The binder covered a stretch of leucine-rich repeat-containing protein 27 from Cyprinoidei that ran from the target's N-terminal strand, along the helix after it, and onto the sheet formed by its repeats. The design was a 65-residue minibinder, with a short strand followed by two helices joined by a loop.

Target sequence: MLQLNMSELHLSLDYELEERAERGASADMLCMSKRALKNISASVLNMTHLKSLYLEGNEISSLPERFFSNLSSLVWLDVRNNRLTGLPAAIGQHRCLKTLLLEGNPISALPPELGHVITLKALSLRKCPLMFPPQDVVGRGLPAILHYLRASQLGEEFPVVEKLRLSELDQCEEDEPEIRRFQELRRRMIQMERAELGSDGDGGTRTPSIRSCRTGSHHET

Starting binder: MIVEIDIEELERQLKQAEKDFEDLMENSKLSIDDPAYYELYDELRDEVFLLEALIAVAKRAEAAQ

Predicted structure:
């Protein structure tokens, strides 16, 4: 058991949290949201171990050519509310990406190569002015989008109705057991947050969830 | 005021939080249009960061004694 002065603990903790927020804090996660970034630096591209990258609310106009090949372990990519006009075709070689948040970017076309990202489970396209795939395909959901993109790469005509059938939607049914696991995890986390033991874990979760990611940590915010 | 810190307990809490966060990240089947999903993700991420920082501070203080 270590005994500490509470005032000194608070000061040291605040300093540590601020320093970690500027550095990105975790070996597998980097948050640089709302930093007025126009480019992704070479130092970020060299973090080849990253699983999560938060870039929401910047001014990024393109992902570098080597973005997806360098960040080959990436599972979660949040680039919402940037200035992206498209995605590099190299995304099609990525083998780990599960979540891609593109909301609020001026993207008019998804690369056909995105259809090969079979790990993809979540794709946010809200507030994107998509013309390709067509909006009726986008409205049918992610499996229809990926099928359409693969078909377009094989030189097939864009079937006006690749037929929205339950069989095409059923290609995601294999994910139902994983959806149940996520719902169970979500239930556990909400229970821990609300009915937590009142122990150190609860005290740890009381720190505001936005202070370490959105704008960099500030004591006040 | 003096507070007592159990570093081993904090490390157990960190290990659990990291597991829960990793499970959510790698098995993200929930709709990203669900606000609760973002809130849970952000809260788990912040919990891991907070515990890591608290453990680092406590270990430095222990070494200084």
């Amino acid at each position: 058991m270590l005994q500490l002065n509470m005032s000194e603990l608070h000061l040291s903790l605040d300093y540590e949290l601020e320093e970690r927020a500027e550095r990105g804090a975790s070996a597998d996660m980097l948050c640089m949201s709302k930093r007025a970034l126009k480019n992704i630096s070479a130092s970020v591209l060299n973090m080849t171990h990253l699983k999560s990258l938060y870039l929401e609310g910047n001014e990024i106009s393109s992902l570098p050519e080597r973005f997806f090949s360098n960040l080959s372990s990436l599972v979660w990519l949040d680039v919402r509310n940037n200035r992206l006009t498209g995605l590099p075709a190299a995304i099609g070689q990525h083998r780990c990406l599960k979540t891609l948040l593109l909301e609020g970017n001026p993207i008019s076309a998804l690369p056909p190569e995105l259809g090969h990202v079979i790990t993809l489970k979540a794709l946010s396209l809200r507030k994107c002015p998509l013309m390709f795939p067509p909006q009726d395909v986008v409205g049918r959901g992610l499996p229809a989008i990926l099928h359409y993109l693969r078909a377009s790469q094989l030189g097939e005509e864009f079937p006006v109705v690749e037929k929205l059938r339950l069989s095409e939607l059923d290609q995601c049914e294999e994910d139902e057991p994983e959806i149940r696991r996520f719902q169970e995890l979500r239930r556990r986390m909400i229970q821990m947050e609300r009915a937590e033991l009142g122990s150190d874990g609860d005290g740890g979760t009381r720190t505001p969830s936005i202070r370490s990611c959105r704008t960099g940590s500030h004591h006040e915010t | 005021m003096i507070v007592e810190i159990d570093i081993e307990e904090l490390e157990r809490q960190l290990k659990q939080a990291e597991k829960d966060f990793e499970d959510l990240m790698e098995n993200s089947k929930l709709s990203i249009d669900d606000p609760a999903y973002y809130e849970l993700y952000d809260e788990l991420r912040d919990e891991v960061f907070l515990l890591e920082a608290l453990i680092a501070v406590a270990k430095r203080a222990e070494a200084a004694q």

All structures and outcomes were computed rather than measured, with changes in binding judged by how a structure prediction model scored each variant's interface.

At the start, the binder's strand paired with the target's first strand, its second helix lay across the target's helix and sheet, and its loop reached toward target Ser124. Each step applied substitutions to the parent, meaning the best design up to that point.

## Step 1: Met25 and Leu50

Met25 to Lys and Leu50 to Phe together scored far above the starting design. In the first helix, Met25 had only grazed the target, whereas Lys25 hydrogen-bonded to target Tyr54 and lay against target Trp76. Lysine suits such a site, offering a hydrocarbon stem to one ring and an amine to the other's hydroxyl. In the second helix, Phe50 kept little of leucine's contact with target Leu13. The binder also shifted, bringing its Tyr41 against target Asp78 and Arg80. The contacts pointed toward Lys25, but neither substitution was tested alone. Both were carried forward.

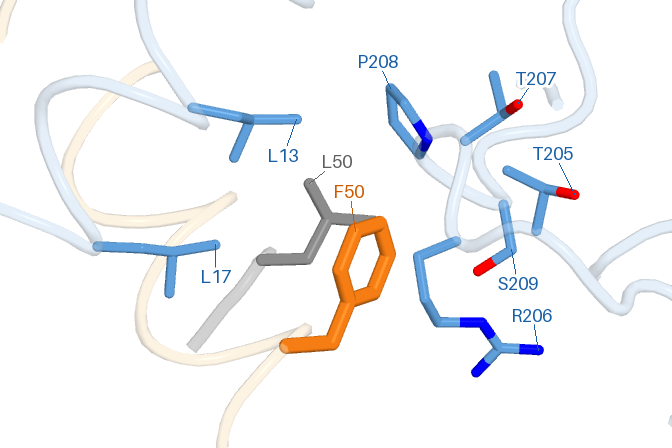
Leu50 to Phe, with the old side chain in gray, the new one in orange, and target residues including Leu13 and Leu17 in blue. The close-ups each come from a single predicted structure, whose polar contacts are dashed; the discussion ignores those that don't recur across predictions.

## Step 2: Asp6, Asp33 and Phe50

Asp6 to His, Asp33 to Tyr and Phe50 to Gln were predicted to impair binding, and the parent stayed. His6, just past the strand, still touched target Met1, and Tyr33 in the loop only skimmed target Ser124 and Arg126, as aspartate had. Gln50 lost a faint contact with target Leu13, while binder Phe49 left target Met29. Poorer hydrophobic packing along the second helix may have been the cost.

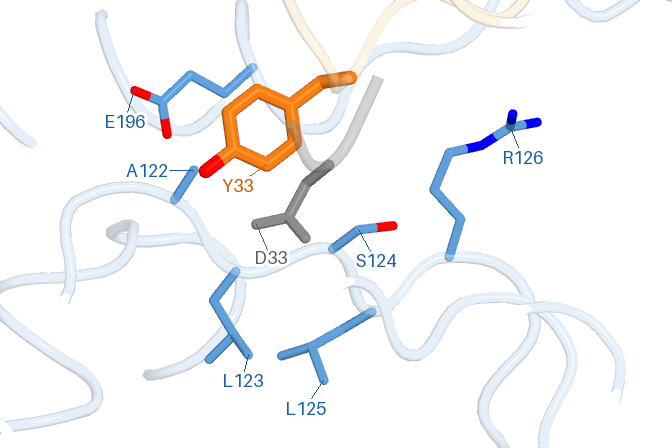
Asp33 to Tyr, with target Leu123, Ser124 and Arg126.

## Step 3: Asp42 and Leu44

With Asp42 to Gln and Leu44 to Met, both in the second helix, the design scored far below the parent and was dropped. Asp42 had formed a salt bridge with target Arg80, while Leu44 had no consistent partner. The variant could not be placed reliably, so its contacts were unknown. Neutral glutamine cannot replace a charge pair, a plausible cause, although methionine may also have contributed.

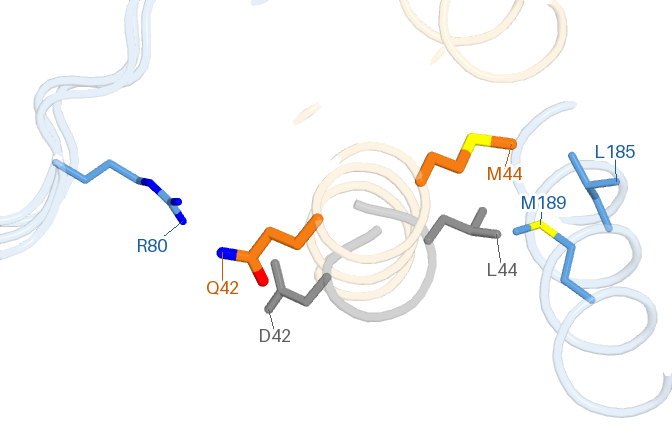
Asp42 to Gln and Leu44 to Met, with target Arg80, Leu185 and Met189.

## Step 4: Lys29

Lys29 to Arg left the score essentially unchanged and was not kept. Neither side chain at this loop position held a lasting contact with the target, and the positive charge was preserved. The binder moved and its Ala53 left target Leu17, at no evident cost.

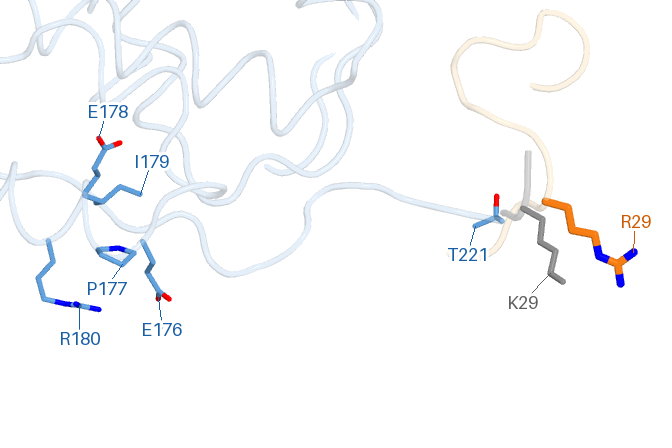
Lys29 to Arg, with target Glu176, Glu178 and Ile179.

## Step 5: Gln13 and Tyr37

The variant with Gln13 to Glu and Tyr37 to Glu was inferior by the score and was set aside. Glu13, in the first helix, gained a hydrogen bond to target Ser209. In the second helix, Glu37 gave up tyrosine's light touch on target Trp76. The binder's loop resettled, with Leu30 meeting target Trp76 and Ile32 leaving target Ala122. A carboxylate may have suited that aromatic neighborhood poorly.

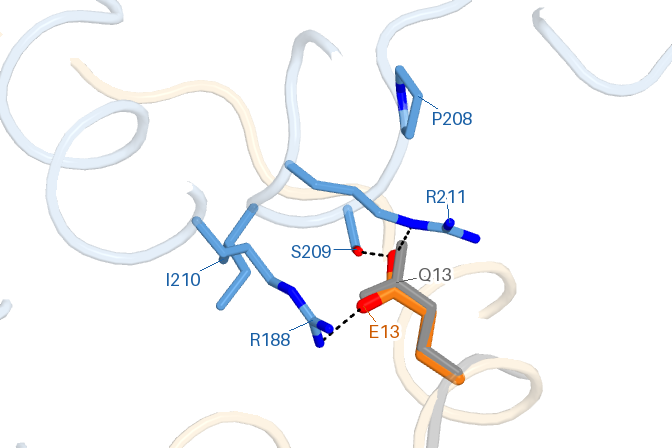
Gln13 to Glu, with target Ser209 and Arg211, the old binder laid onto the new pose.

## Step 6: Ile32

Ile32 to Val was predicted to improve binding and entered the parent. Valine, one carbon smaller, kept the loop's contacts with target Leu101, Ala122 and Ser124 but released target Leu123. Binder Asp33 gained a hydrogen bond to the backbone of target Leu125, and binder Ala56 met target Glu16. The smaller branched side chain probably let the loop seat more comfortably while still covering the hydrophobic patch.

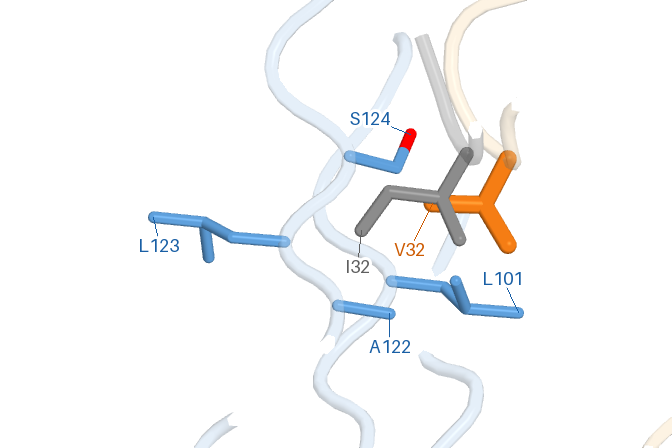
Ile32 to Val, with target Leu101, Ala122, Leu123 and Ser124.

## Step 7: Glu4, Lys29 and Ala36

Glu4 to Thr, Lys29 to Arg and Ala36 to Leu gave what was expected to be a weaker binder, so none was retained. In the strand, Glu4 had hydrogen-bonded to target Gln3, whereas the shorter Thr4 rested on target Met1. Arg29 reached target Met189, and Leu36, like alanine, had no stable partner. Binder Ala53 and Leu54 lost target Leu17 and Leu13, respectively, suggesting a looser fit between the helices.

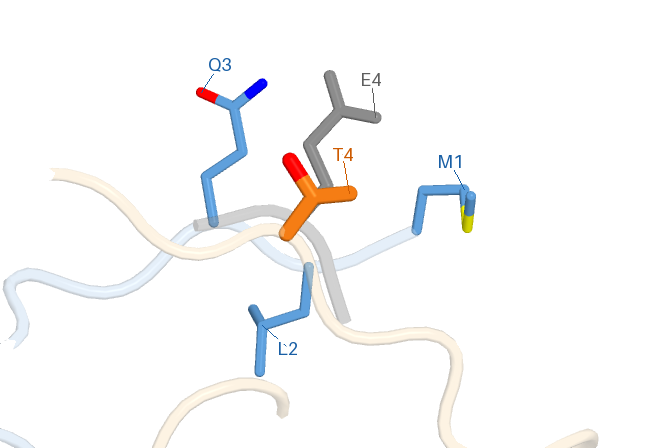
Glu4 to Thr, with target Met1, Leu2 and Gln3, the old binder superposed on the new pose.

## Step 8: Leu10, Leu30 and Asp34

Leu10 to Arg, Leu30 to Arg and Asp34 to Glu scored below the parent, which stood. None of the original residues had engaged the target steadily, and only Arg30 did afterward, through a salt bridge to target Asp175. Binder Ile2 lost target Asn5, and binder Leu54 lost target Leu13. The replaced leucines may have supported the binder's own fold, though these contacts could not establish that.

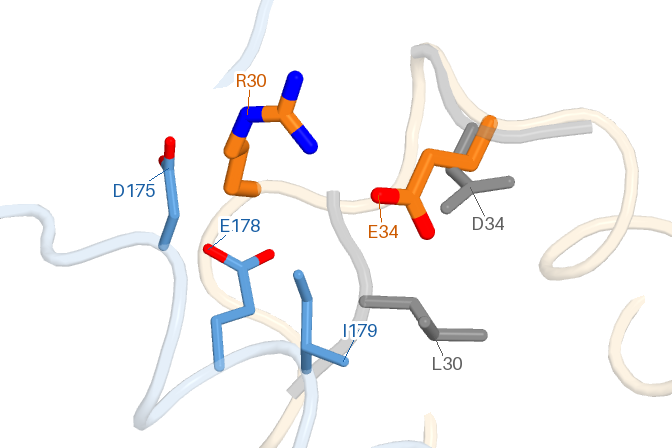
Leu30 to Arg and Asp34 to Glu, with target Asp175, Glu178 and Ile179, the old binder laid onto the new pose.

## Step 9: Leu10, Arg45 and Arg60

Leu10 to Lys, Arg45 to Glu and Arg60 to Glu were predicted to impair binding severely and were discarded. Leu10 had no regular target contact, but both arginines made salt bridges from the second helix: Arg45 to target Glu56, and Arg60 to target Glu16. Arg45 also lay against target Cys31 and Tyr54. No trustworthy arrangement emerged for the variant, but the charge reversals probably turned two attractions into repulsions.

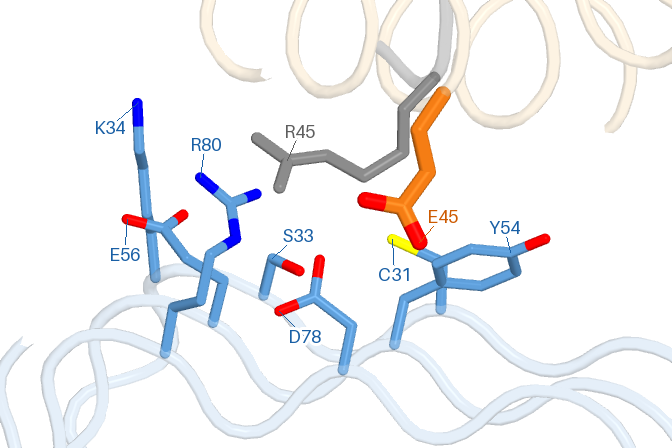
Arg45 to Glu, with target Cys31, Tyr54 and Glu56, the variant laid onto the parent's pose.

## Step 10: Glu4 and Tyr38

Glu4 to Thr with Tyr38 to Ile scored about level with the parent and was not adopted. Thr4 again exchanged target Gln3 for Met1, and Ile38, in the second helix, only brushed target Arg80, where tyrosine had packed. Binder Tyr41 gained target Leu101, while binder Asp33 traded its hydrogen bond with target Leu125 for one with Ser124. Gains and losses may have balanced.

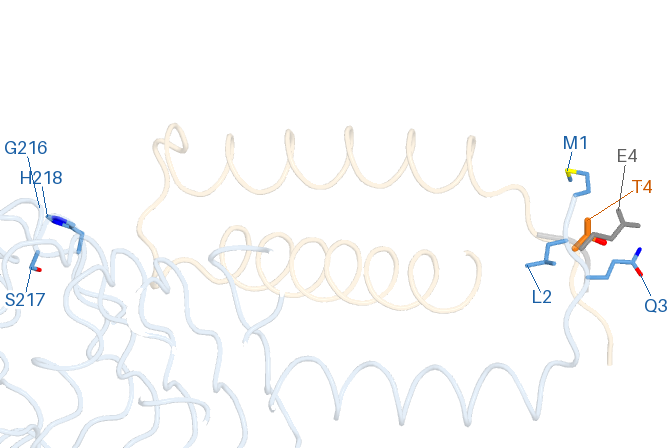
Glu4 to Thr, with target Met1, Leu2 and Gln3.

## Step 11: Asp6, Lys25 and Asp33

Combining Asp6 to Arg, Lys25 to Tyr and Asp33 to Leu made a design far inferior by the score, and it was rejected. In the parent, Asp6 touched target Met1, Lys25 bonded to target Tyr54, and Asp33 bonded to the backbone of target Leu125 and Arg126. Leucine's side chain cannot make hydrogen bonds, and tyrosine lacks lysine's flexibility and charge. Either could have mattered, but the variant's placement was too uncertain to tell.

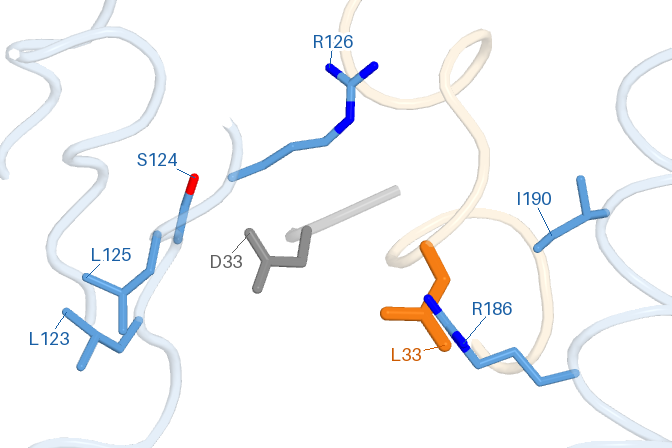
Asp33 to Leu, with target Ser124, Leu125 and Arg126, the variant superposed on the parent's pose.

## Step 12: Asp6, Ser31 and Phe49

Asp6 to His, Ser31 to Trp and Phe49 to Trp were expected to give a much weaker binder and went no further. His6 kept target Met1, and Trp31 added loop contacts with target Glu178, Ile179 and Phe182. Phe49 had rested on target Met29, Cys31 and Tyr54. The larger Trp49 lost that tyrosine and spread toward target Leu17, Arg20 and Ala25. The added bulk may have displaced the binder from a better fit, despite the new contacts.

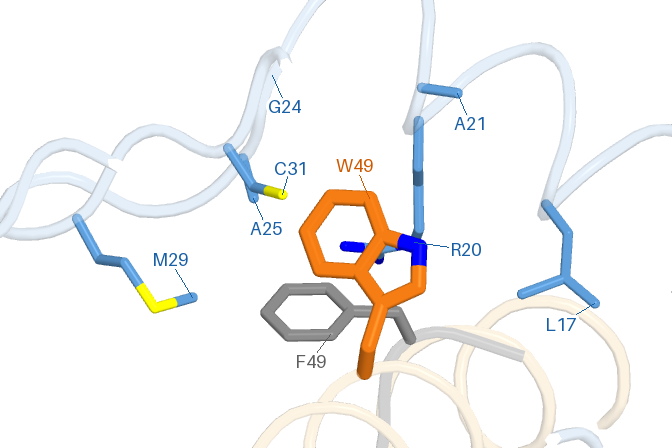
Phe49 to Trp, with target Leu17, Arg20, Met29 and Cys31.

## Step 13: Phe21, Lys25 and Val32

After Phe21 to Met, Lys25 to Val and Val32 to Tyr, the design scored far below the parent, which was kept. The first two positions both lost target Tyr54, although Val25 still touched target Trp76. Tyr32 bonded to the backbone of target Lys121 and kept target Ala122, but left target Leu101 and Ser124. Valine has no amine to donate a hydrogen bond, and tyrosine was probably too large for the loop's seat.

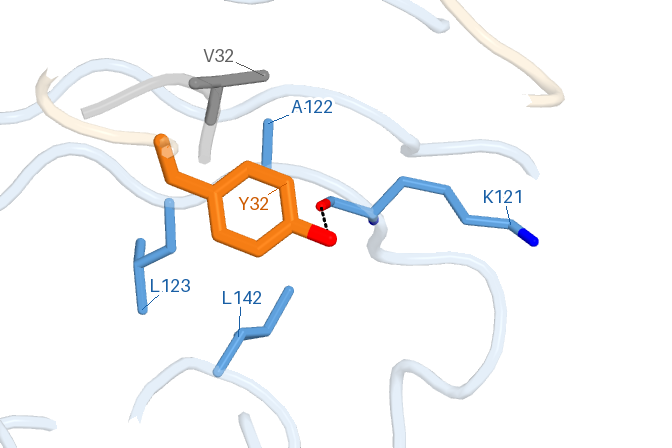
Val32 to Tyr, with target Lys121, Ala122 and Leu123, the old binder laid onto the new pose.

## Step 14: Ala36

On its own, Ala36 to Leu was predicted to impair binding and was not kept. Neither residue, early in the second helix, made a persistent target contact. The binder shifted, but the contacts did not explain the decline.

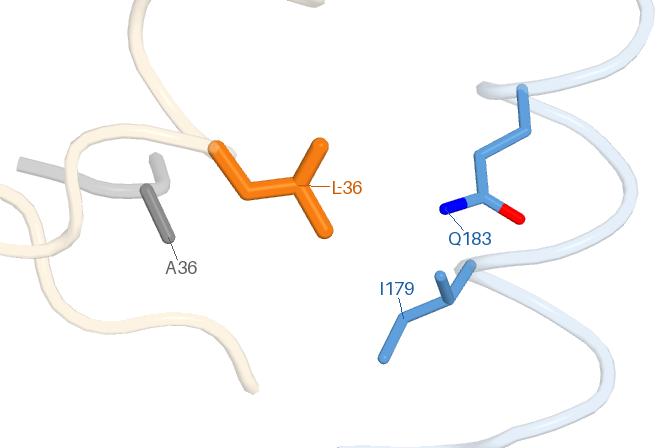
Ala36 to Leu, with target Ile179 and Gln183, the old binder superposed on the new pose.

## Step 15: Ile5 and Tyr41

Ile5 to Leu with Tyr41 to Ala was far inferior by the score, leaving the parent in place. Leu5 preserved the backbone pairing with target Leu2 while its side chain moved from target Leu4 to Leu9. Tyr41 had lain against target Tyr54, Trp76, Asp78 and Arg80, hydrogen-bonding to the tryptophan and aspartate. Ala41 retained only a contact with target Trp76, and binder Phe21 and Lys25 lost their interactions with target Tyr54. Removing the ring and hydroxyl seemed the likelier cause.

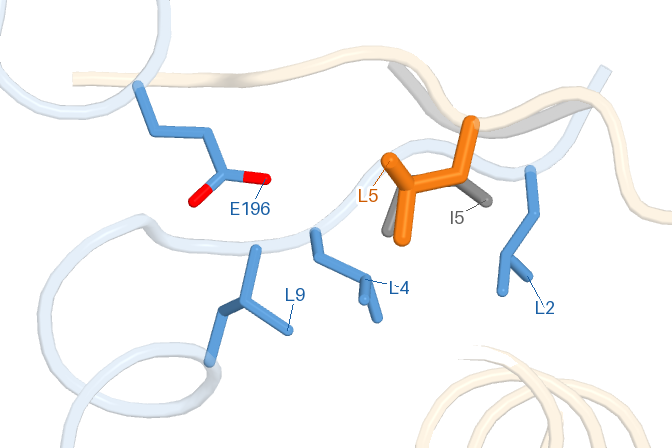
Ile5 to Leu, with target Leu2, Leu4 and Leu9, the old binder laid onto the new pose.

## Step 16: Ala36, Tyr37 and Tyr38

Ala36 to Leu, Tyr37 to Phe and Tyr38 to Ile scored above the parent, and all three were carried forward. Phe37 settled against target Trp76, which tyrosine had only grazed. Leu36 still had no steady partner, and Ile38 loosened the contact with target Arg80. As in step 10, binder Tyr41 gained target Leu101 and binder Asp33 bonded to target Ser124. Since Leu36 alone had scored lower and Ile38 had belonged to a neutral pair, the more hydrophobic ring of Phe37 was a plausible contributor, though the three may have acted jointly.

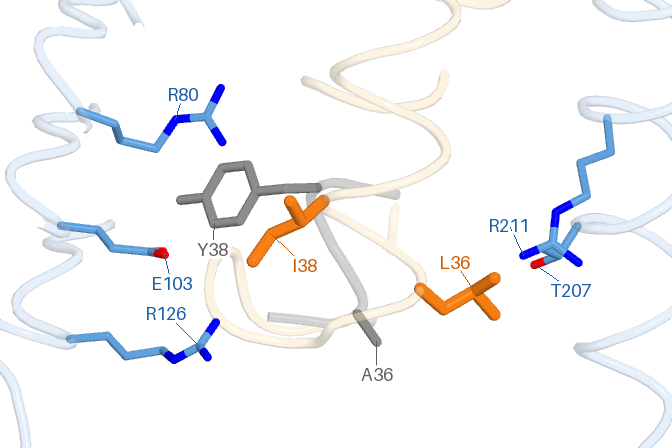
Tyr38 to Ile and Ala36 to Leu, with target Arg80, Glu103 and Arg126, the old binder superposed on the new pose.

## Step 17: Glu47 and Ala58

Glu47 to Tyr and Ala58 to Phe made no appreciable difference to predicted binding and were not retained. Both second-helix positions had scarcely reached the target. Tyr47 now met target Met189 and Met192, and Phe58 met target Leu2, Leu4 and Leu9. However, binder Val3 and Ile5 lost their packing against target Leu4, so the new hydrophobic contacts may largely have replaced existing ones.

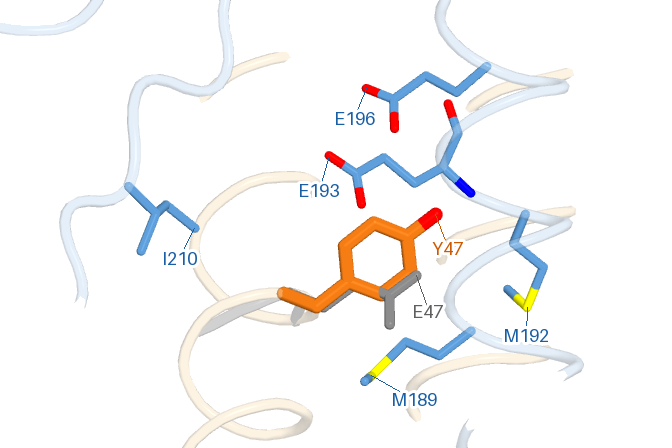
Glu47 to Tyr, with target Met189 and Met192, the old binder laid onto the new pose.

## What the predictions favored

The best design came from step 16 and scored far above the start. It carried Met25 to Lys, Ile32 to Val, Ala36 to Leu, Tyr37 to Phe, Tyr38 to Ile and Leu50 to Phe, and its interface was predicted with confidence.

Final binder: MIVEIDIEELERQLKQAEKDFEDLKENSKLSVDDPLFIELYDELRDEVFFLEALIAVAKRAEAAQ

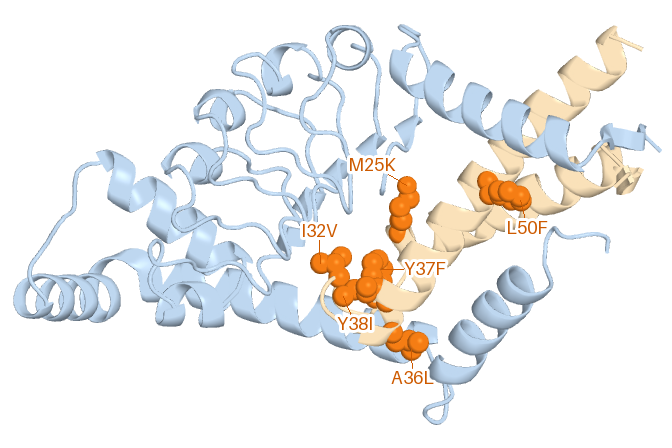
The final complex, with the target in pale blue, the binder in pale orange and side chains that differ from the start as orange spheres.

The predictions favored a binder that covered target Tyr54 and Trp76 with aromatic side chains, at binder positions 21, 37, 41 and 49, with hydrogen bonds from binder Tyr41 and Lys25. Beside this patch, binder Asp42, Arg45 and Arg60 complemented the charges of target Arg80, Glu56 and Glu16, respectively. The binder's loop did best with a small branched residue at position 32, the only gain traced to a single substitution, next to a hydrogen-bonding Asp33. At the other end, the binder's strand paired through its backbone with the target's, while binder Ala53, Leu54 and Val57 gave the target's helix a hydrophobic face.

The predictions disfavored variants that neutralized or reversed those charges, removed the ring at binder position 41, replaced Lys25, or put bulkier residues at binder positions 32 and 49, although each of these changes came with others. Extra contacts at the margins were no reliable route to a higher score, and the favored designs kept their hold on the target's central aromatic patch.